Variants of a nanobody against PncC

The target is the bacterial nicotinamide-nucleotide amidohydrolase PncC.

Target sequence: MNIMKKMYNESDIRNDYKKLTKLLIELGMTITTMESATSGQIASLITDTEGSSAVLKGAFVTYCNEAKIMQGVPAEILEKYTVYSKETAEAMAKACTKAYKANIGIGVTGTMGNADPANLEASVPGQVYFAIELNGEVMSYYRELQPQPTRLAYKLAVAKEIYDALMERL

Starting nanobody, numbered sequentially rather than by an antibody scheme: DVQLVESGGGVVQPGGSLRLSCVASGYDFSGLTMGWYRQAPGKEREKVAHIFTSNITFYADSAKGRFTISRDESKNTVYLQMNSLRPEDTAAYYCRAFDRFDLESYWGQGTLVTVSS

This is the structural model for those sequences.
């Protein structure tokens, strides 16, 4: 019996991001993101807190490979490792961190409830790669999410995984 | 709850060095994010450095390359090694602690650093 499964509650996740944003304000630290499938959901959760303009100056939504390249992801990374990879998430984190000179950069790429039609051979439903760059150190993570009832629920599940990983390092 | 006691301040000539210490008690030290702040006369308190529970460090631009924050778990102590001191480093230096989940900050009493010829 596995009753210890992580539960994704929207209200709890929004409270988590309120705490994270307040923590960053207190520390005088900045955060940015480069988001693919989450489509700005991470940035949105941060900016829902009053005073967030002090910690998030900008972020990128890079919904296709060309958009990632435009914003500083090396084309050879995408070609060699594909969009669903540790290496791509790391490159995304580094690119946004560099662009905004942020203290924390988050790169996230993955699928939702379905494999990517443009990458069927290289994608798995619910797969997520994300990376966090903190003070020049890049940390990489992989998750396979349990099925979620909506695309928003998938985005929130990813946001929770990112929050937990970041808080382990702060 | 958390009590923080700073020491190591004093008067030093430009180019000199000082090491500040902050001893924490009343909490599990390994769960505390620790930092140093400073406040010069007539100025707002500013961040100098942080050291997270993971031992990752952050420095304000004014401190980079000259100051080093570190922690000693066996002594429940955080340090700020200050080298190449300049007159503009003259300030009261404060130790700060918090648990990253609780957001409440604890502050020491401050230790005075004066850099003058």
């Amino acid at each position: 019996m596995n009753i210890m499964k992580k539960m994704y509650n929207e209200s709890d996740i929004r409270n988590d991001y309120k705490k994270l944003t307040k923590l960053l304000i207190e520390l005088g630290m900045t955060i940015t993101t480069m988001e693919s499938a989450t489509s700005g959901q991470i940035a949105s959760l941060i900016t829902d807190t009053e005073g967030s303009s002090a910690v998030l100056k900008g972020a990128f939504v890079t919904y296709c490979n060309e958009a990632k390249i435009m914003q500083g992801v090396p084309a050879e990374i995408l070609e060699k490792y594909t969009v669903y990879s540790k290496e791509t998430a790391e490159a995304m984190a580094k690119a946004c961190t560099k662009a905004y000179k942020a203290n924390i950069g988050i790169g996230v790429t993955g699928t939702m409830g379905n494999a990517d039609p443009a990458n069927l051979e290289a994608s798995v439903p619910g797969q997520v790669y994300f990376a966090i760059e903190l003070n020049g150190e890049v940390m990489s993570y992989y998750r396979e999410l349990q099925p979620q009832p909506t695309r928003l629920a998938y985005k929130l599940a990813v946001a929770k995984e990112i929050y937990d990983a970041l808080m382990e390092r702060l | 709850d958390v009590q923080l006691v700073e020491s190591g301040g004093g008067v030093v000539q430009p180019g000199g060095s000082l090491r500040l210490s902050c001893v924490a008690s009343g909490y599990d030290f390994s769960g505390l994010t620790m930092g140093w702040y400073r406040q010069a006369p007539g100025k707002e308190r500013e961040k100098v450095a942080h050291i997270f529970t993971s031992n990752i460090t952050f420095y304000a631009d004014s401190a980079k390359g000259r100051f080093t924050i570190s922690r000693d778990e066996s002594k429940n102590t955080v340090y700020l090694q200050m080298n190449s001191l300049r007159p503009e480093d003259t300030a009261a230096y404060y130790c700060r602690a918090f648990d990253r989940f609780d957001l409440e900050s604890y502050w020491g009493q401050g230790t005075l650093v004066t850099v003058s010829s």

Every structure and outcome here comes from computation, not from measurement.

1. Problem: What happens with valine in place of the binder's Thr53, tyrosine in place of Ile56 and tryptophan in place of Arg100? In CDR2, Thr53 hydrogen-bonds to the backbone of target Leu170, and Ile56 touches target Leu134. In CDR3, Arg100 lies against target Met167 and Leu170 and bonds to both backbones. Solution: The variant greatly underperforms the start in silico, with no reliable pose. Lost hydrogen bonds or added bulk could be responsible.

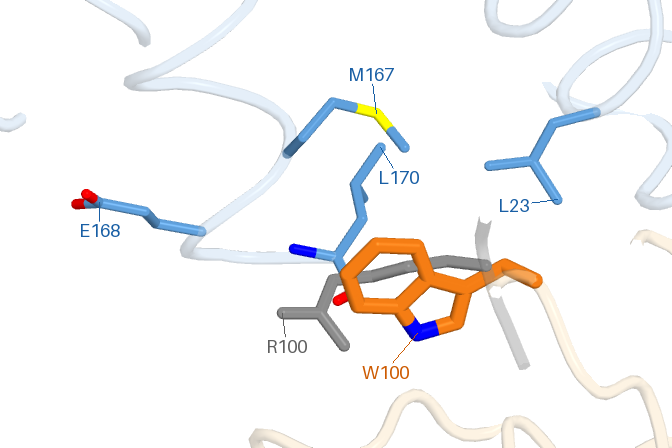
Tryptophan (orange) in place of binder Arg100 (gray), with target Leu23, Met167 and Leu170 in blue. Only one of the repeated predictions is pictured each time, with dashes for its possible hydrogen bonds; a bond that most other predictions lack is treated as absent in the text.

2. Problem: How does CDR2 respond to asparagine in place of His50, leucine in place of Phe52 and valine in place of Ile56? His50 touches target Leu27, Phe52 covers target Leu27, Met29 and Leu170, and Ile56 meets target Leu134. Solution: The trio is predicted to strengthen binding and becomes the best design so far. The smaller side chains keep all those partners except Met29, so the contacts do not explain the gain.

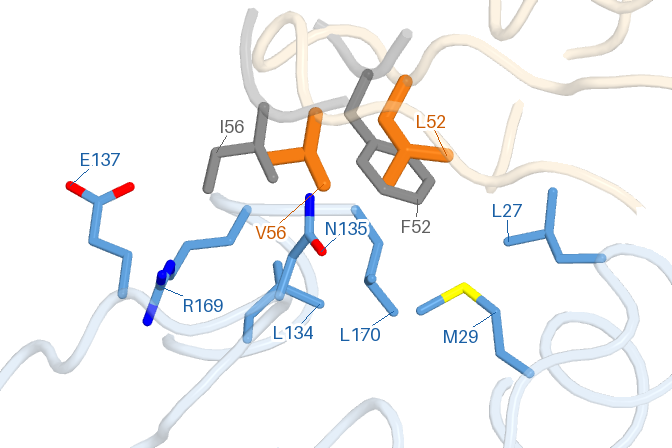
Leucine and valine in place of Phe52 and Ile56, near target Leu27, Met29, Leu134 and Leu170.

3. Problem: What about isoleucine in place of Arg100 and valine in place of Leu103, both in CDR3? Arg100 now touches target Leu23 as well as Met167 and Leu170, while Leu103 rests on the target's helical Lys22 and Leu23. Solution: Predicted binding weakens sharply, and the variant cannot be placed with confidence. Isoleucine cannot make arginine's side-chain hydrogen bonds, a plausible cause, though the shorter valine may contribute.

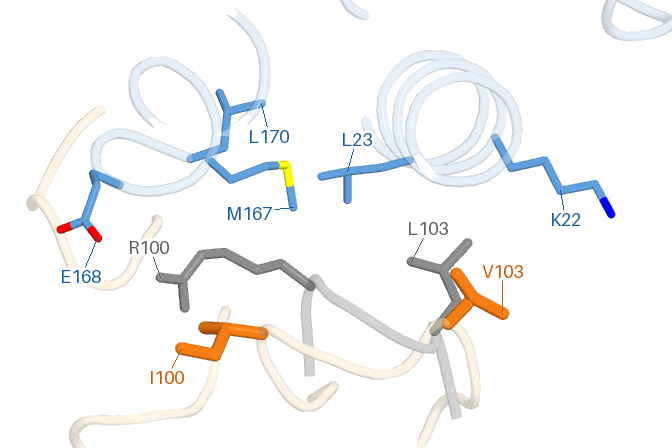
Isoleucine and valine in place of Arg100 and Leu103, with target Lys22, Leu23, Met167 and Leu170.

4. Problem: What follows from glutamate in place of Ser54 and leucine in place of Arg100? Ser54, in CDR2, touches target Arg169 and bonds to its backbone, as Arg100 does with target Met167 and Leu170. Solution: This pair underperforms the best design so far by a wide margin in silico. No dependable pose emerges. Glutamate might seem a match for Arg169, but both edits remove donors suited to backbone oxygens, which may matter more.

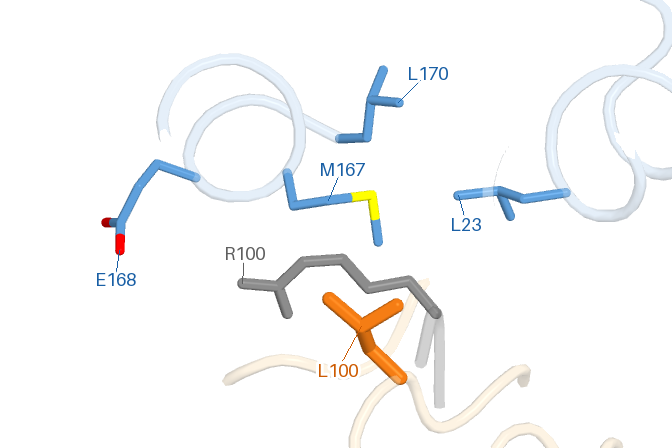
Leucine in place of Arg100, with target Leu23, Met167 and Leu170.

5. Problem: Does isoleucine in place of Val56, which touches target Leu134, make a difference? Solution: Predicted binding is essentially unchanged, and valine stays. Isoleucine meets the same leucine, suggesting that either branched hydrophobic side chain serves in this setting.

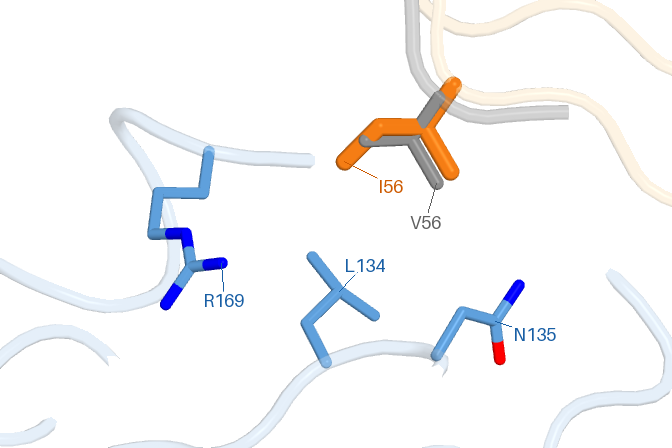
Isoleucine in place of Val56, near target Leu134, Asn135 and Arg169.

6. Problem: How does tyrosine in place of Phe58 fare? This CDR2 ring sits against target Met29. Solution: The edit is predicted to weaken binding. Tyrosine keeps Met29 and adds target Asn103, so lost contact at this position is not the explanation. Its hydroxyl may be costly to accommodate at the tip of a rigid ring.

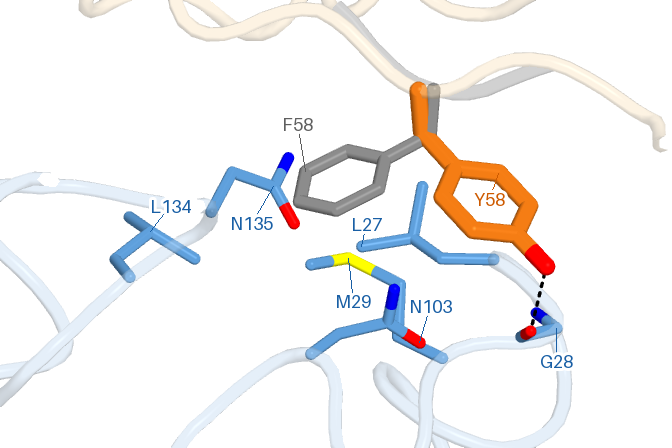
Tyrosine in place of Phe58, near target Met29 and Asn103.

7. Problem: What comes of lysine in place of Phe58, asparagine in place of Arg96 and tyrosine in place of Phe101? Phe58 touches target Met29. In CDR3, Arg96 forms a salt bridge with target Glu26, and Phe101 leans on target Met167. Solution: The variant roughly ties the best design so far in silico and is not kept. Lys58 retains Met29 and bonds to the backbone of target Gly28, while Tyr101 retains Met167. Asn96 makes no lasting contact, but binder Tyr37 gains a hydrogen bond to Glu26. The new bonds may offset the lost salt bridge.

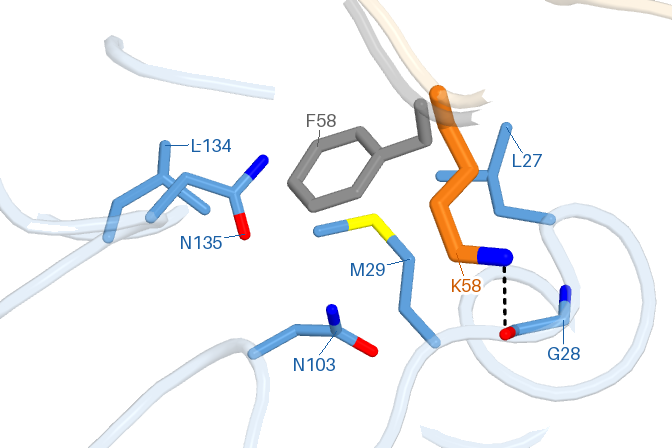
Lysine in place of Phe58, near target Gly28 and Met29.

8. Problem: What does glutamine in place of Thr57 do? This CDR2 threonine only grazes target Asn135. Solution: Computed binding holds about level, and threonine stays. Glutamine's contact with Asn135 is just as faint, so its extra length probably finds little use.

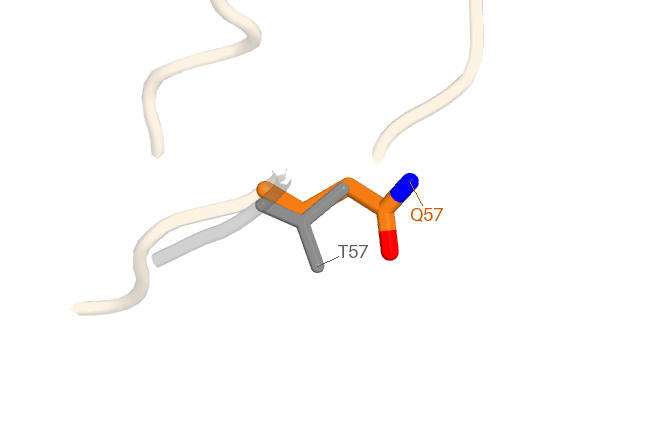
Glutamine in place of Thr57, with no target residue near enough to draw.

9. Problem: How does tyrosine in place of Phe58 combine with valine in place of Leu103? Phe58 touches target Met29, and Leu103 touches target Lys22 and Leu23. Solution: The combination underperforms in silico. Tyr58 spreads over target Met29, Asn103, Leu134 and Asn135, bonding to both asparagine backbones, and binder Leu52 also reaches Leu134. However, Val103 trades Leu23 for target Lys19, and binder Arg96 stops packing against target Glu26. Poorer contact along the helix may outweigh the additions.

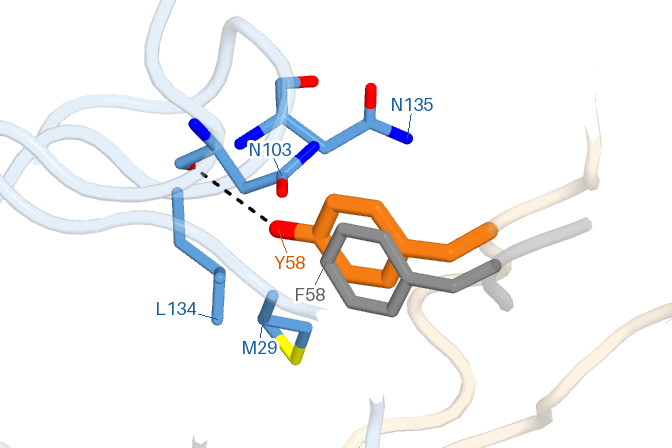
Tyrosine in place of Phe58, among target Met29, Asn103, Leu134 and Asn135.

10. Problem: What results from histidine in place of Asn50, tyrosine in place of Phe58 and arginine in place of Phe101? The old residues touch target Leu27, Met29 and Met167, respectively. Solution: Together the edits are predicted to weaken binding. His50 reaches both Leu27 and Met29, but Tyr58 has no stable partner, Arg101 only brushes target Lys19, and binder Arg96 loses its packing against target Glu26. Tyrosine is a suspect given variant 6, though the others may share the blame.

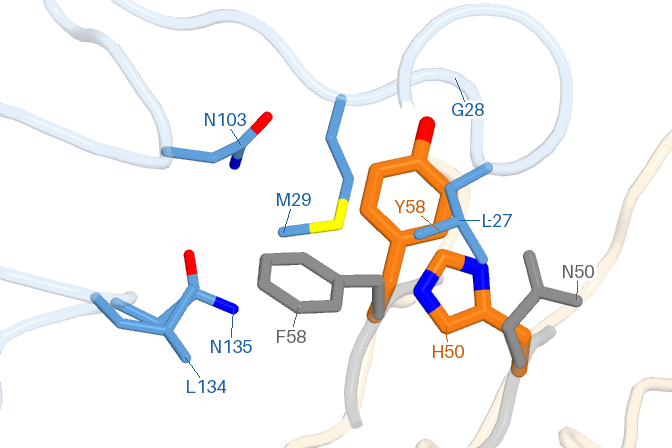
Tyrosine and histidine in place of Phe58 and Asn50, near target Leu27, Met29 and Asn103.

11. Problem: What about histidine in place of Asn50 with phenylalanine in place of Leu52? Both old residues touch target Leu27, and Leu52 also meets target Leu170. Solution: The pair outperforms the best design so far in silico and is carried forward. Those contacts persist, Phe52 adds target Met29, and binder Phe58 gains target Gly28. The rings probably fill this hydrophobic patch more fully. Only Val56 now differs from the start, so valine appears to help alongside these rings, despite the tie in variant 5.

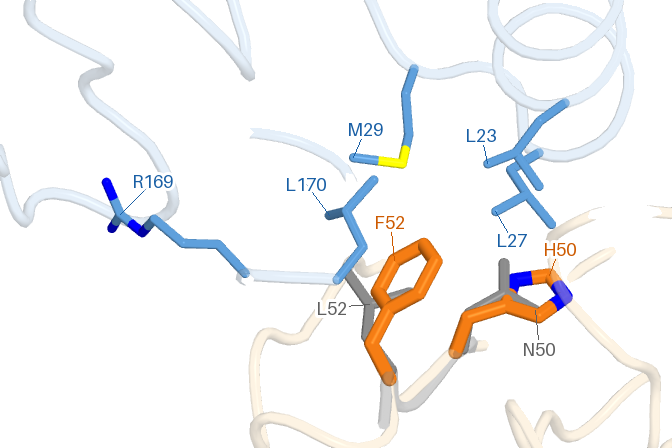
Phenylalanine and histidine in place of Leu52 and Asn50, near target Leu27, Met29 and Leu170.

12. Problem: How does isoleucine in place of Thr57, which skims target Asn135, affect the design? Solution: Binding is predicted to weaken. Ile57 makes a hydrogen bond to Asn135 through its own backbone, and that contact does not account for the decline.

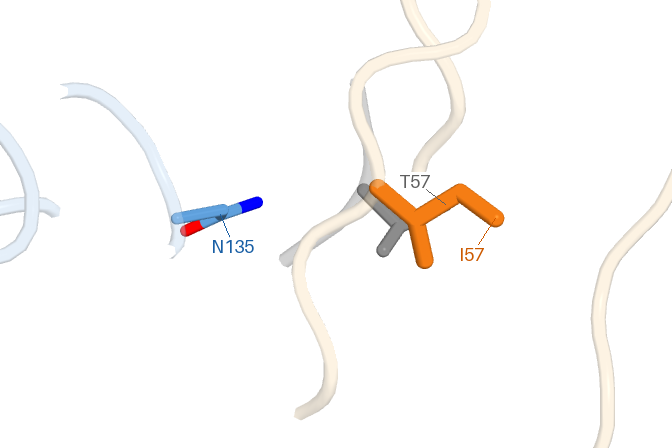
Isoleucine in place of Thr57, beside target Asn135.

13. Problem: What happens with tyrosine in place of Phe58 and histidine in place of Leu103? Phe58 now touches target Gly28, Met29 and Asn103, and Leu103 still rests on target Lys22 and Leu23. Solution: In silico, the variant underperforms heavily and has no trustworthy pose. Both edits add polarity where nonpolar side chains sat, and histidine may fit the helix less well than leucine.

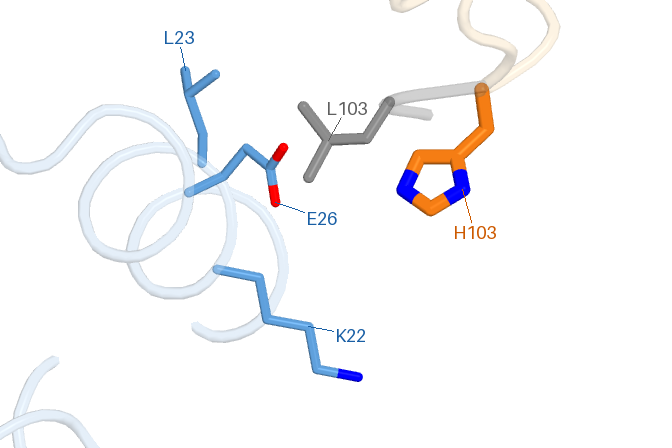
Histidine in place of Leu103, with target Lys22, Leu23 and Glu26.

14. Problem: What does tyrosine in place of Phe58 do alone, now that the ring touches target Gly28, Met29 and Asn103? Solution: It is predicted to weaken binding greatly. Tyr58 keeps only Asn103, although the binder's framework Lys47 gains hydrogen bonds to the backbones of target Leu27 and Gly28. The hydroxyl may displace the ring here, and this edit could explain much of variant 13.

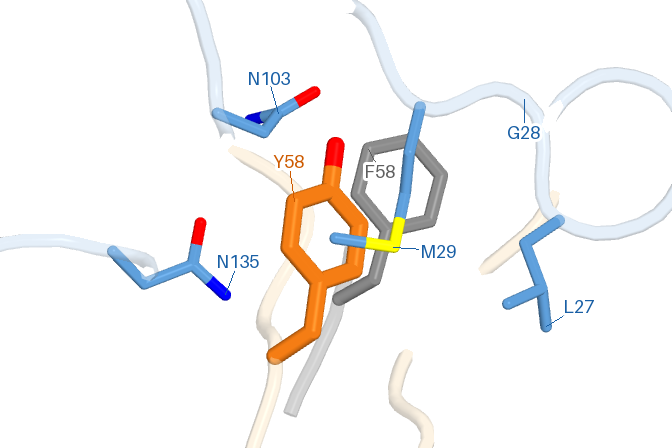
Tyrosine in place of Phe58, near target Gly28, Met29 and Asn103.

15. Problem: How do leucine in place of Thr53, glycine in place of Ser54 and tryptophan in place of Arg100 fare? Between them, the old residues hydrogen-bond to the backbones of target Met167, Arg169 and Leu170. Solution: The variant falls far behind in silico, with no credible pose. As in variants 1, 3 and 4, losing Arg100 is a likely factor, but it never changes alone.

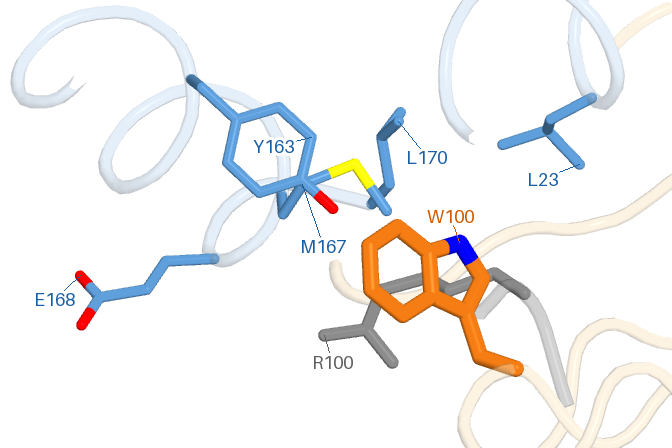
Tryptophan in place of Arg100, with target Tyr163, Met167 and Leu170.

16. Problem: What is the effect of alanine in place of Phe101, whose ring leans on target Met167? Solution: The edit is predicted to strengthen binding and is kept. Ala101 merely brushes target Lys19, but contacts shift elsewhere. Thr33 in CDR1 reaches target Leu27, binder Lys47 swaps packing against Leu27 for a bond to its backbone, and Phe58 trades target Gly28 for Leu134. Binder Thr53 loses its bond to target Leu170. Removing the ring may let the nanobody settle more comfortably.

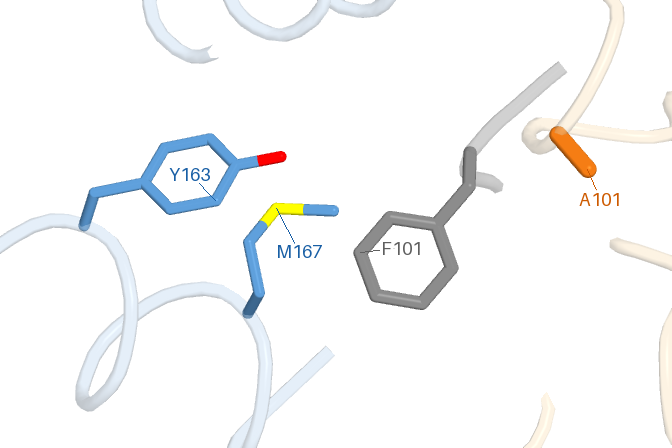
Alanine in place of Phe101, near target Tyr163 and Met167.

The best design overall is variant 16, with valine in place of Ile56 and alanine in place of Phe101. It far outperforms the start in silico, and its interface is predicted with confidence.

Final sequence: DVQLVESGGGVVQPGGSLRLSCVASGYDFSGLTMGWYRQAPGKEREKVAHIFTSNVTFYADSAKGRFTISRDESKNTVYLQMNSLRPEDTAAYYCRAFDRADLESYWGQGTLVTVSS

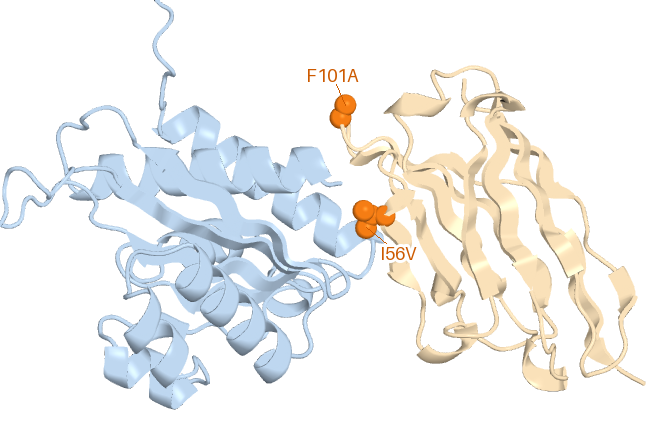
The final complex, with the target pale blue, the binder pale orange, and binder Val56 and Ala101 as orange spheres.

The predictions favor a binder that covers the target's hydrophobic Leu23, Leu27, Met29 and Leu134. The rings of binder His50, Phe52, Phe58 and Phe98 do much of this, flanked by aliphatic Val56 and Leu103. Polar contacts surround them: binder Lys47, Ser54 and Arg100 bond to the target's backbone, and Arg96 pairs with target Glu26, although one combination tolerates losing that salt bridge.

The predictions also prefer small alanine to phenylalanine at binder position 101. They argue against tyrosine at 58, isoleucine at 57, and the tested combinations that replace Arg100 or Leu103. Additional contacts alone do not ensure stronger predicted binding.